User: The target is alpha-soluble NSF attachment protein from Rhabditida: MKTAEIYTDMGRFNMAAKNHCTIAELYENECPDMAQCIAHYQKAADYYKGEESKSSATKCLIKVAQYAAQLEQYRKAIQVFEEIATWEADHPTLKYAAKNHFFQALLCHLCIDVLDTQHALKRYEEISPSFVDTREYKLICDLIACIEEHNQDHFTDTVKAYDKISRLDSWHTALLVKIKRSCGEEEDDLK

The starting minibinder is: MTYKEFLKALFAAKERGNNREFKRVAEQFIEEAENGGELEVSEEEYEDFLFLIEVLYDPDADN

Predicted complex (target, then binder):
């Protein structure tokens, strides 16, 4: 009896989750609206968690984080990416995914400030020591150096070198253009 | 074309490895954004697009 009742509840949650995904995809493809994409993907993730479907919930949460970042809701995006990446880092077959989600979180951190990003790099190394050896870790470190030097040409060359080997999509470049502005700002009002 | 349509076209050309189309899109953007052209973009949008042209252009890409 309890097993059948659980399956009935999971069926309703699964149907609700798929309905919200369909609505989110409409706002993604037909009537672009990032806030509605976030709302419906979040609801879908909540329903998938209710049926204990971690994989499906994670796919929806990745969308939530990506759209949150595009709406400059960086703290929300970071929270979601870090939760996903930390869980993935504990699973050997998911190390590649963990690396990519740490990278997305770090780009969001860079949109906030350099110090926040340096603290995150230390935390991520403790969670997943192998992340230190990735091209993404090195890129973030190099970009921090470019920002501290106020050297936009060096920033551009660094991103270009990364793109030559690991292609950057529109999501990553949208954040990188915002980060580049930090290289051009004069911060001489300290003293 | 709108600024967003230019972005979509630039990334589409990059994804296909079509350097001639990439350059055509980049040149069209500059033409329409300058010289009293039909495209109104902020100074930031203009500089952002120039950054993308430089980062994403790969002269060694094959079609």
């Amino acid at each position: 009896m309890k097993t059948a009742e659980i399956y009935t509840d999971m069926g309703r949650f699964n149907m609700a989750a798929k309905n919200h995904c369909t609505i989110a995809e409409l706002y993604e493809n037909e009537c672009p609206d990032m806030a509605q994409c976030i709302a419906h993907y979040q609801k879908a993730a909540d329903y998938y968690k209710g049926e204990e479907s971690k994989s499906s919930a994670t796919k929806c949460l990745i969308k939530v984080a990506q759209y949150a970042a595009q709406l400059e809701q960086y703290r929300k995006a970071i929270q979601v990416f870090e939760e996903i990446a930390t869980w993935e880092a504990d699973h050997p077959t998911l190390k590649y995914a963990a690396k990519n989600h740490f990278f997305q979180a770090l780009l969001c951190h860079l949109c906030i400030d350099v110090l926040d990003t340096q603290h995150a790099l230390k935390r991520y190394e403790e969670i997943s020591p192998s992340f230190v050896d990735t091209r993404e870790y090195k890129l973030i470190c190099d970009l921090i150096a470019c920002i501290e030097e106020h050297n936009q040409d060096h920033f551009t060359d660094t991103v270009k070198a990364y793109d030559k080997i690991s292609r950057l999509d529109s999501w990553h470049t949208a954040l990188l253009v915002k980060i580049k502005r930090s290289c051009g700002e004069e911060e001489d009002d300290l003293k | 074309m709108t600024y967003k349509e230019f972005l979509k076209a630039l990334f589409a050309a990059k994804e296909r490895g079509n350097n001639r189309e990439f350059k055509r899109v980049a040149e069209q953007f500059i033409e329409e954004a300058e010289n009293g052209g039909e495209l109104e973009v902020s100074e930031e949008e203009y500089e952002d697009f120039l950054f993308l042209i430089e980062v994403l252009y790969d002269p060694d890409a094959d079609n």

Where do they meet?

Advisor: The site spans target residues 155 to 181, two helices and their connecting loop. The binder's third helix lays Phe51, Leu52 and Val55 against the helices, while its first helix reaches the loop. All structures and effects of sequence changes are inferred by computation, not measured.

User: With that binder as the template, what do p.Glu44Pro and p.Phe51Tyr do?

Advisor: Computed binding goes down sharply, with no reliable placement. Binder Phe51 normally nestles among target Phe155, Val159, Leu176 and Val177. A hydroxyl may suit that greasy patch poorly, or proline may disturb the third helix.

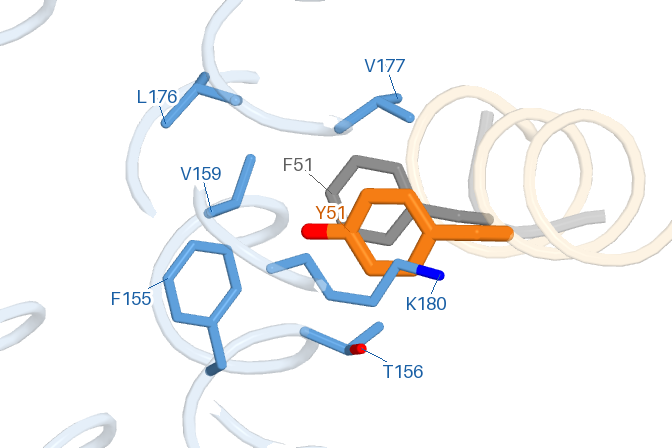
The p.Phe51Tyr site, with the old side chain gray, the new one orange, and target residues including Phe155 and Leu176 blue. Only one of the repeated predictions is pictured each time, with dashes for its possible hydrogen bonds; the description keeps to bonds found in a majority of the models.

User: And p.Phe51Tyr with p.Leu56Phe?

Advisor: Predicted affinity again falls steeply, and the pose is uncertain. Binder Leu56 only grazes the target in the template, so suspicion leans toward the shared tyrosine.

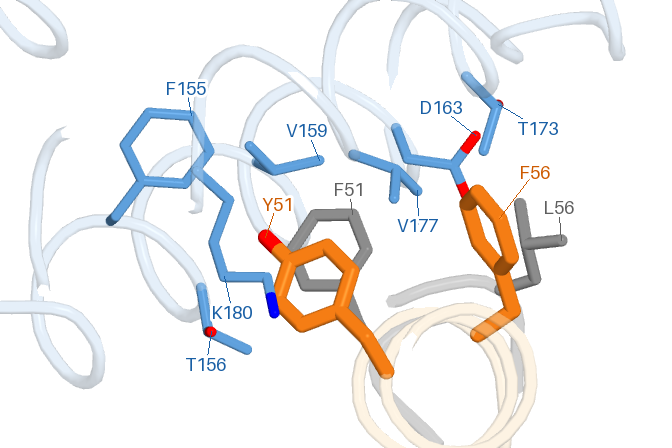
Mutations p.Phe51Tyr and p.Leu56Phe with target Val159, Asp163 and Thr173.

User: What about p.Leu52His and p.Val55Lys?

Advisor: They are predicted to diminish binding greatly. Binder Leu52 ordinarily covers target Thr173 and Val177, and binder Val55 covers target Val159. Polar replacements probably spoil this packing, though no dependable pose emerges.

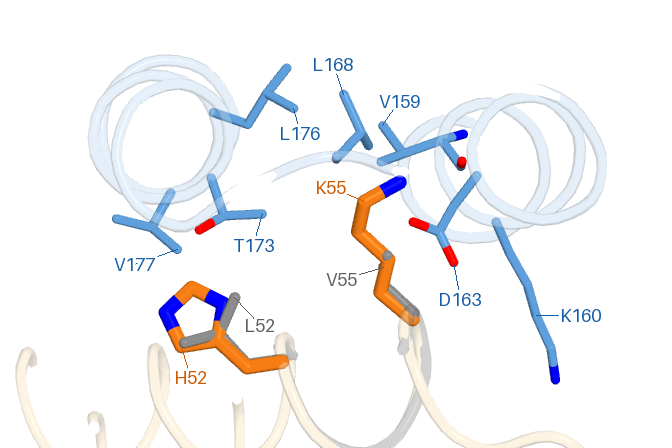
Mutations p.Leu52His and p.Val55Lys, overlaid on the template's pose, with target Val159 and Val177.

User: How do p.Phe11Lys and p.Asp48Gln fare?

Advisor: Computed binding goes down. Binder residue 11 loses its packing against target Asp169, Ser170 and Thr173. The pose shifts, and binder residue 48 trades its salt bridge to target Arg181 for hydrogen bonds to Thr173 and the Ser170 backbone, apparently too little compensation.

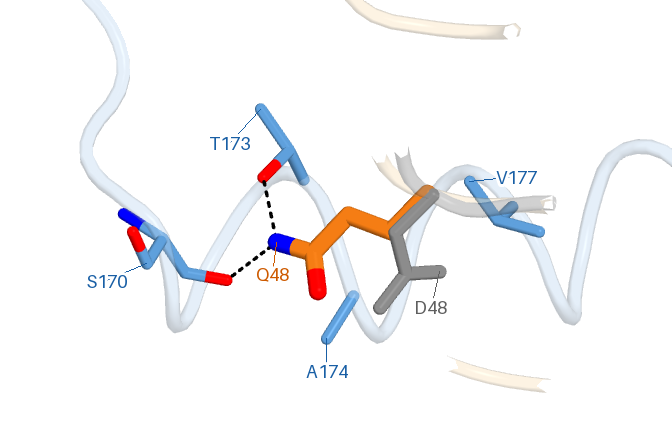
Mutation p.Asp48Gln with target Ser170 and Thr173, the old binder overlaid on the new pose.

User: Suppose p.Asp48Gln comes with p.Phe51Ser?

Advisor: Predicted affinity falls a long way. The binder sits elsewhere, its new side chains hydrogen-bonding to target Lys18, Asn19 and Thr22. Removing both ring and charge plausibly unmoors it.

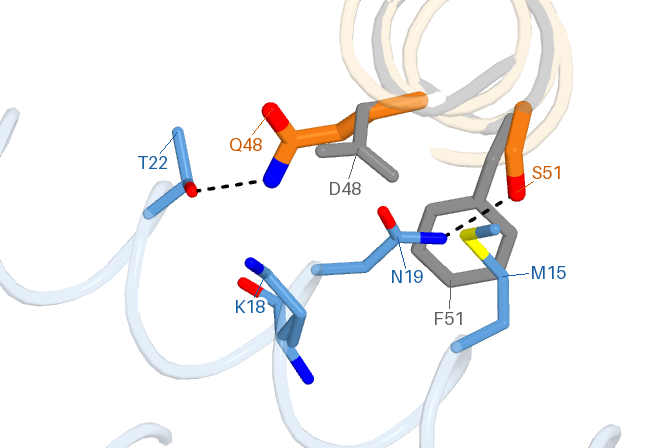
Mutations p.Asp48Gln and p.Phe51Ser with target Lys18, Asn19 and Thr22, the old binder overlaid on the new pose.

User: What of p.Glu44Gln and p.Asp48Glu?

Advisor: The pair is predicted to diminish binding. Binder Gln44 only brushes target Arg181, and binder Glu48 loses the salt bridge to it despite staying negative. The acid's length may therefore matter too.

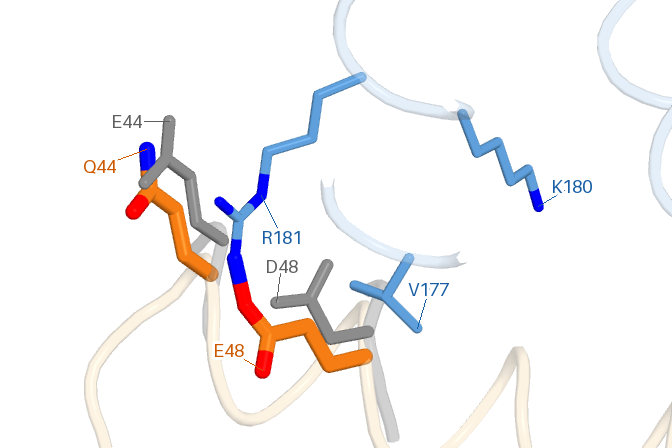
Mutations p.Glu44Gln and p.Asp48Glu with target Val177 and Arg181.

User: And p.Phe11His with p.Glu15Asn?

Advisor: Computed binding goes up, and this design becomes the template. Binder His11 keeps a ring against target Ser170 and adds a hydrogen bond to Thr173, which phenylalanine's side chain cannot make. Binder Asn15 gains a backbone hydrogen bond with target Arg167, and binder Asp48 a salt bridge to target Lys180. Either mutation could be responsible.

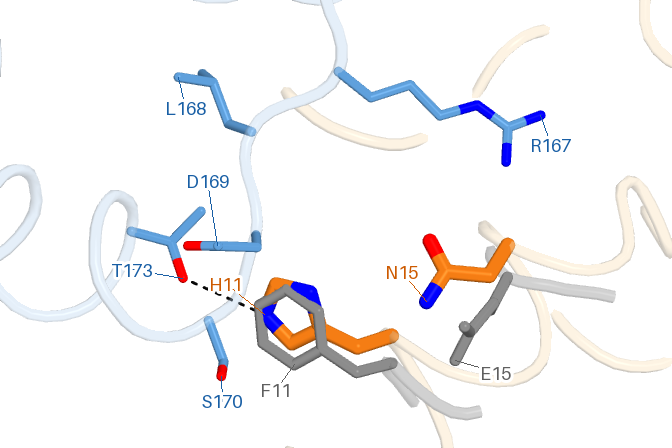
Mutations p.Phe11His and p.Glu15Asn with target Arg167, Ser170 and Thr173.

User: What follows from p.His11Asp and p.Val55Ile?

Advisor: Predicted affinity falls. Binder Asp11 lacks the hydrogen bond to target Thr173. The larger binder Ile55 reaches target Thr156 and Lys160 as well as Val159, but that extra packing does not rescue the design.

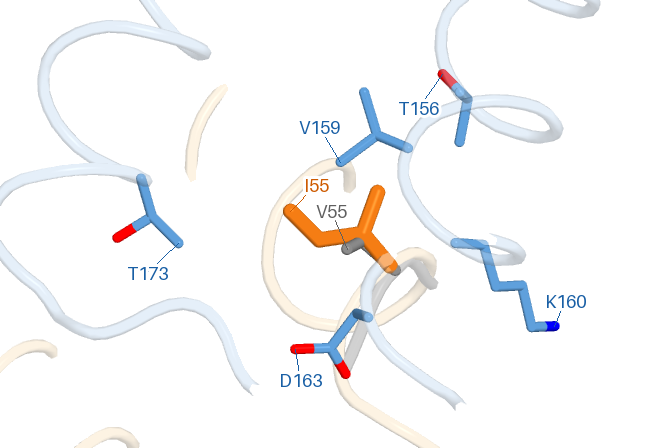
Mutation p.Val55Ile with target Thr156, Val159 and Lys160.

User: How about p.His11Ser and p.Glu54Asp?

Advisor: Computed binding goes down. Binder Asp54 preserves a salt bridge to target Lys160, whereas binder Ser11 makes no lasting contact, so losing histidine is the likelier cause.

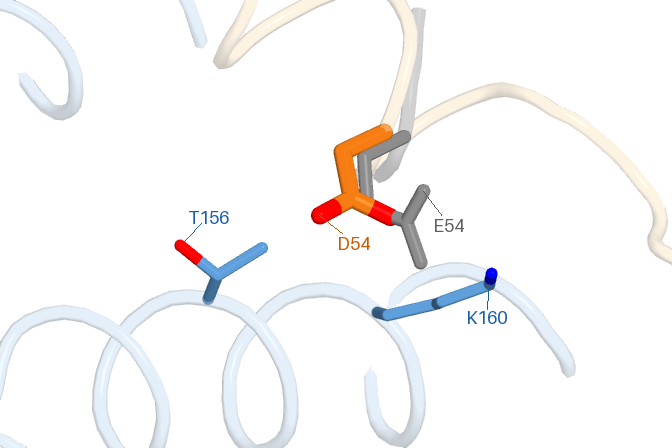
Mutation p.Glu54Asp with target Thr156 and Lys160.

User: And p.Phe51Arg with p.Glu54Gln?

Advisor: They are predicted to diminish binding severely, leaving no trustworthy pose. Arginine brings charge to a largely nonpolar patch, while glutamine cannot keep the salt bridge to target Lys160. Both could hurt.

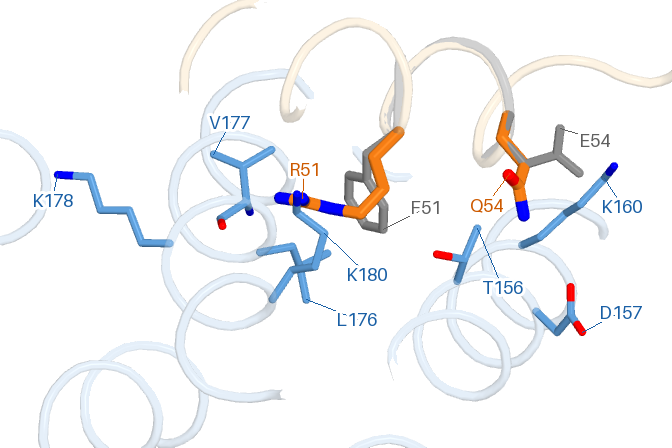
Mutations p.Phe51Arg and p.Glu54Gln, overlaid on the template's pose, with target Lys160 and Val177.

User: What do p.Glu47Leu and p.Phe51Tyr give?

Advisor: A large fall in predicted affinity. Binder residue 47 is peripheral before and after. Binder Tyr51 loses the ring's contacts with target Phe155 and Val159, and salt bridges to target Lys160 and Lys180 disappear, suggesting that the hydroxyl unsettles the helix's fit.

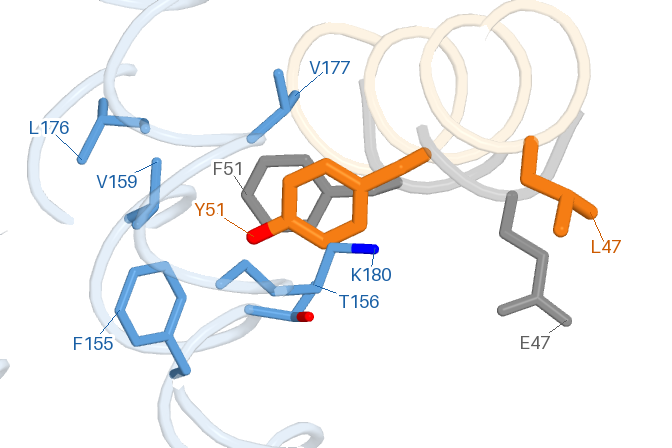
Mutations p.Glu47Leu and p.Phe51Tyr with target Phe155, Val159 and Lys180.

User: And p.Asp48Gln alongside p.Phe51Tyr?

Advisor: Computed binding goes far down, with no clear docking position. Binder Asp48's salt bridges to target Lys180 and Arg181 need its charge, and losing them may compound the tyrosine's cost.

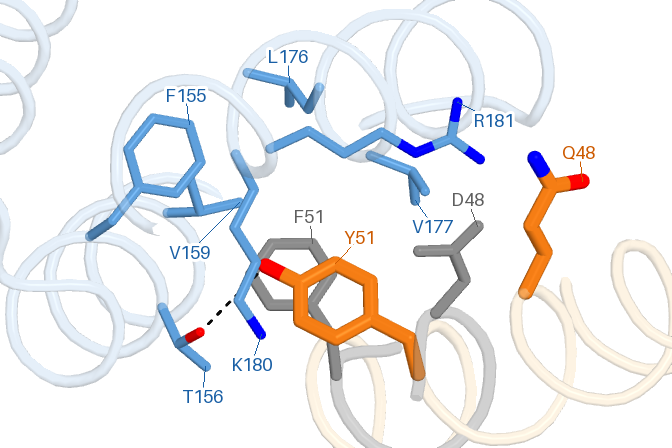
Mutations p.Asp48Gln and p.Phe51Tyr with target Phe155, Lys180 and Arg181.

User: What about p.Glu47Asp and p.Glu54Tyr?

Advisor: Predicted affinity is essentially unchanged, so the template stays. Binder residue 47 remains marginal. Binder Tyr54 hydrogen-bonds to target Asp157, where glutamate faced a like charge, but swaps the Lys160 salt bridge for packing and a backbone hydrogen bond. These effects may cancel.

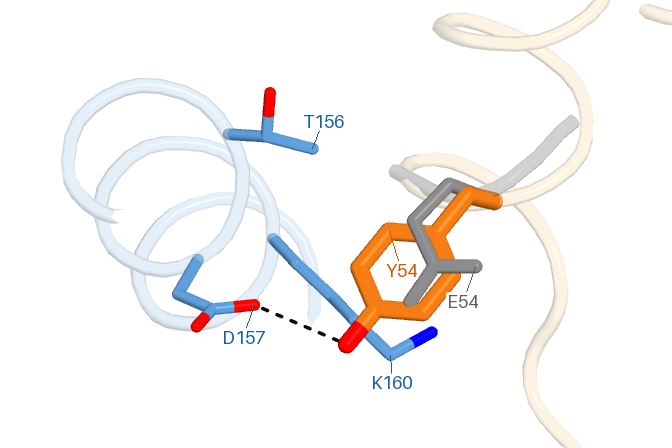
Mutation p.Glu54Tyr with target Thr156, Asp157 and Lys160.

User: How do p.Asn15Trp and p.Val55Tyr do?

Advisor: Computed binding goes down heavily, and no pose is convincing. Large rings may not fit where binder Asn15 meets target Arg167 and binder Val55 meets target Val159.

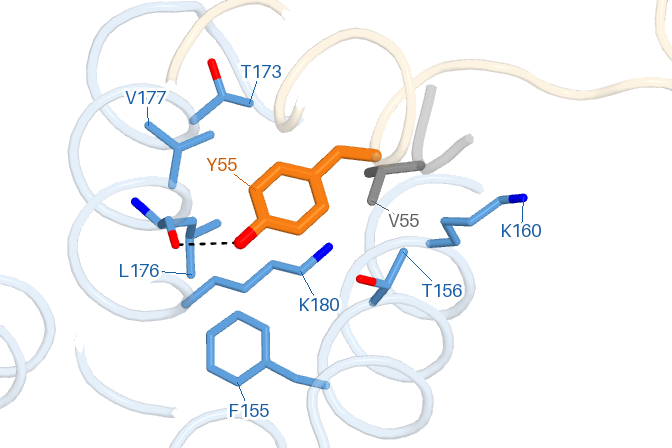
Mutation p.Val55Tyr with target Phe155, Thr156 and Lys160.

User: And p.His11Tyr with p.Val55Asn?

Advisor: Predicted affinity falls sharply. Tyrosine may be too long to reproduce histidine's bond to target Thr173, and asparagine too polar for target Val159, but the placement is too uncertain to tell.

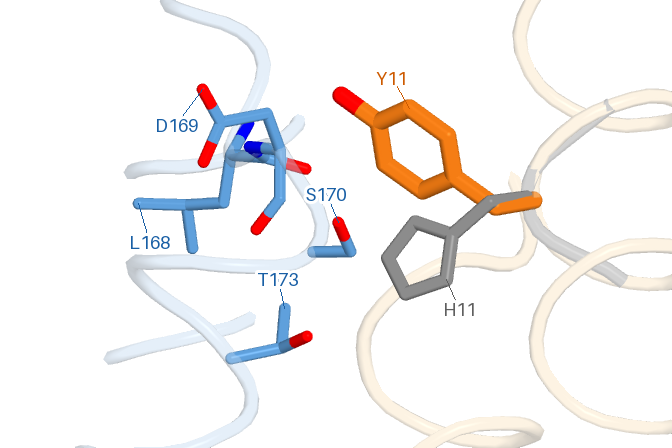
Mutation p.His11Tyr, overlaid on the template's pose, with target Ser170 and Thr173.

User: What happens with p.Asn15Asp and p.Val55Tyr?

Advisor: These are predicted to diminish binding drastically, without a settled pose. Binder Tyr55 fares badly with two very different partners, which suggests crowding, although both designs also alter the residue facing target Arg167.

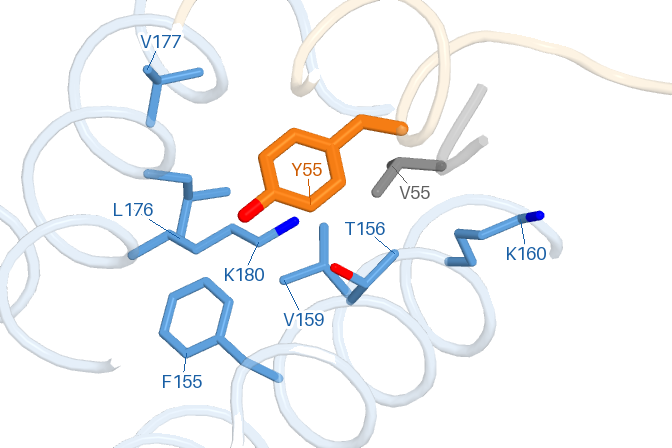
Mutation p.Val55Tyr with target Thr156, Val159 and Lys160.

User: And p.Lys14His with p.Asn19Ala?

Advisor: Predicted affinity rises, and both mutations join the template. Binder His14 replaces lysine's salt bridge to target Asp163 with a hydrogen bond and rests against Arg167, while binder Leu56 settles onto target Thr173. Binder residue 19, in the second helix, makes no consistent contact either way, though alanine might stabilize that helix.

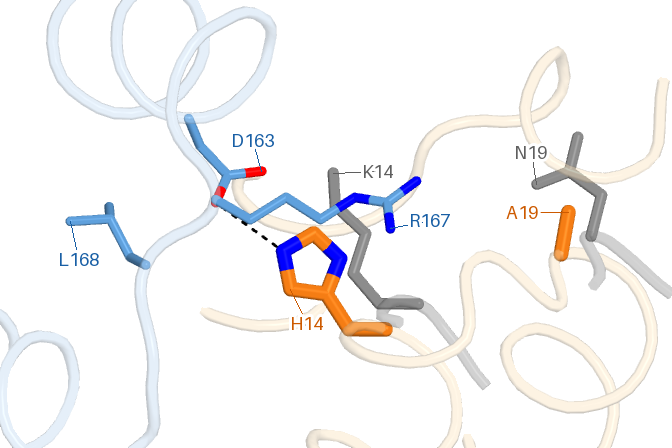
Mutations p.Lys14His and p.Asn19Ala with target Asp163, Arg167 and Leu168.

User: What about p.Glu44Met and p.Phe51Val?

Advisor: Computed binding goes down steeply. Binder Met44 still touches target Arg181 but forfeits the salt bridge. Binder Val51 retains only target Val177, apparently too short to reach Phe155, Thr156 and Lys180.

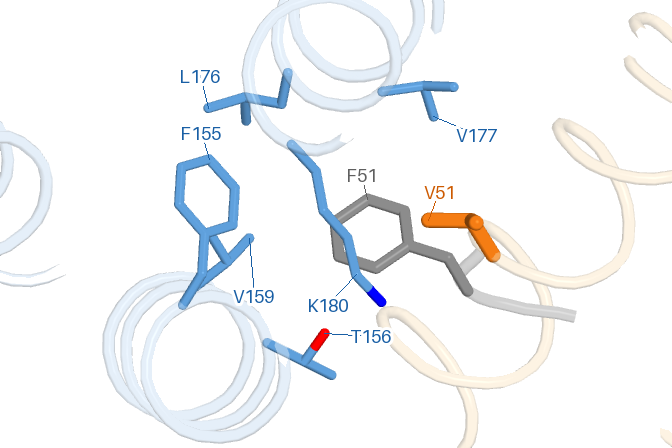
Mutation p.Phe51Val with target Phe155, Thr156, Val177 and Lys180.

User: Which design comes out best overall?

Advisor: The one carrying p.Phe11His, p.Lys14His, p.Glu15Asn and p.Asn19Ala, with a confidently modelled interface and predicted binding far above the start: MTYKEFLKALHAAHNRGNAREFKRVAEQFIEEAENGGELEVSEEEYEDFLFLIEVLYDPDADN

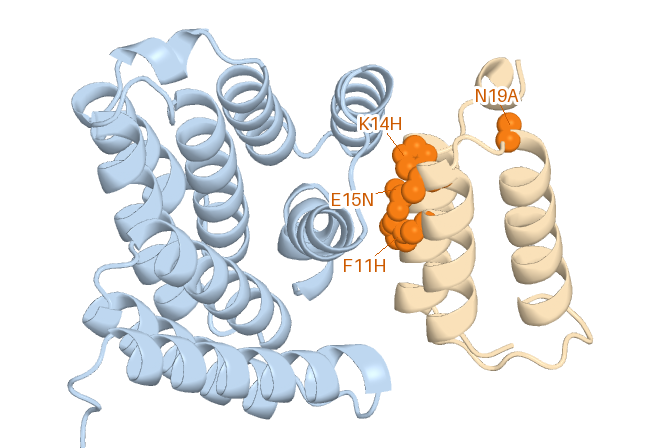
The final complex, with the target pale blue, the binder pale orange and the mutated side chains as orange spheres.

User: So what does this target want from a binder?

Advisor: The predictions favor a nonpolar center on the binder's third helix: Phe51 against target Phe155 and Val177, Leu52 against target Thr173 and Val177, and compact Val55 against target Val159. Beside it, they favor the binder acids Glu44 and Asp48 facing target Arg181. Around the loop they prefer hydrogen bonding, with binder His11, His14 and Asn15 meeting target Thr173, Asp163 and Arg167, respectively. Binder positions 47 and 54 appear more tolerant.

They disfavor replacing binder Phe51, even with tyrosine, putting polar or bulky residues at 55, shrinking His11, or changing Asp48. Because the mutations all come in pairs, each single-position preference remains an inference.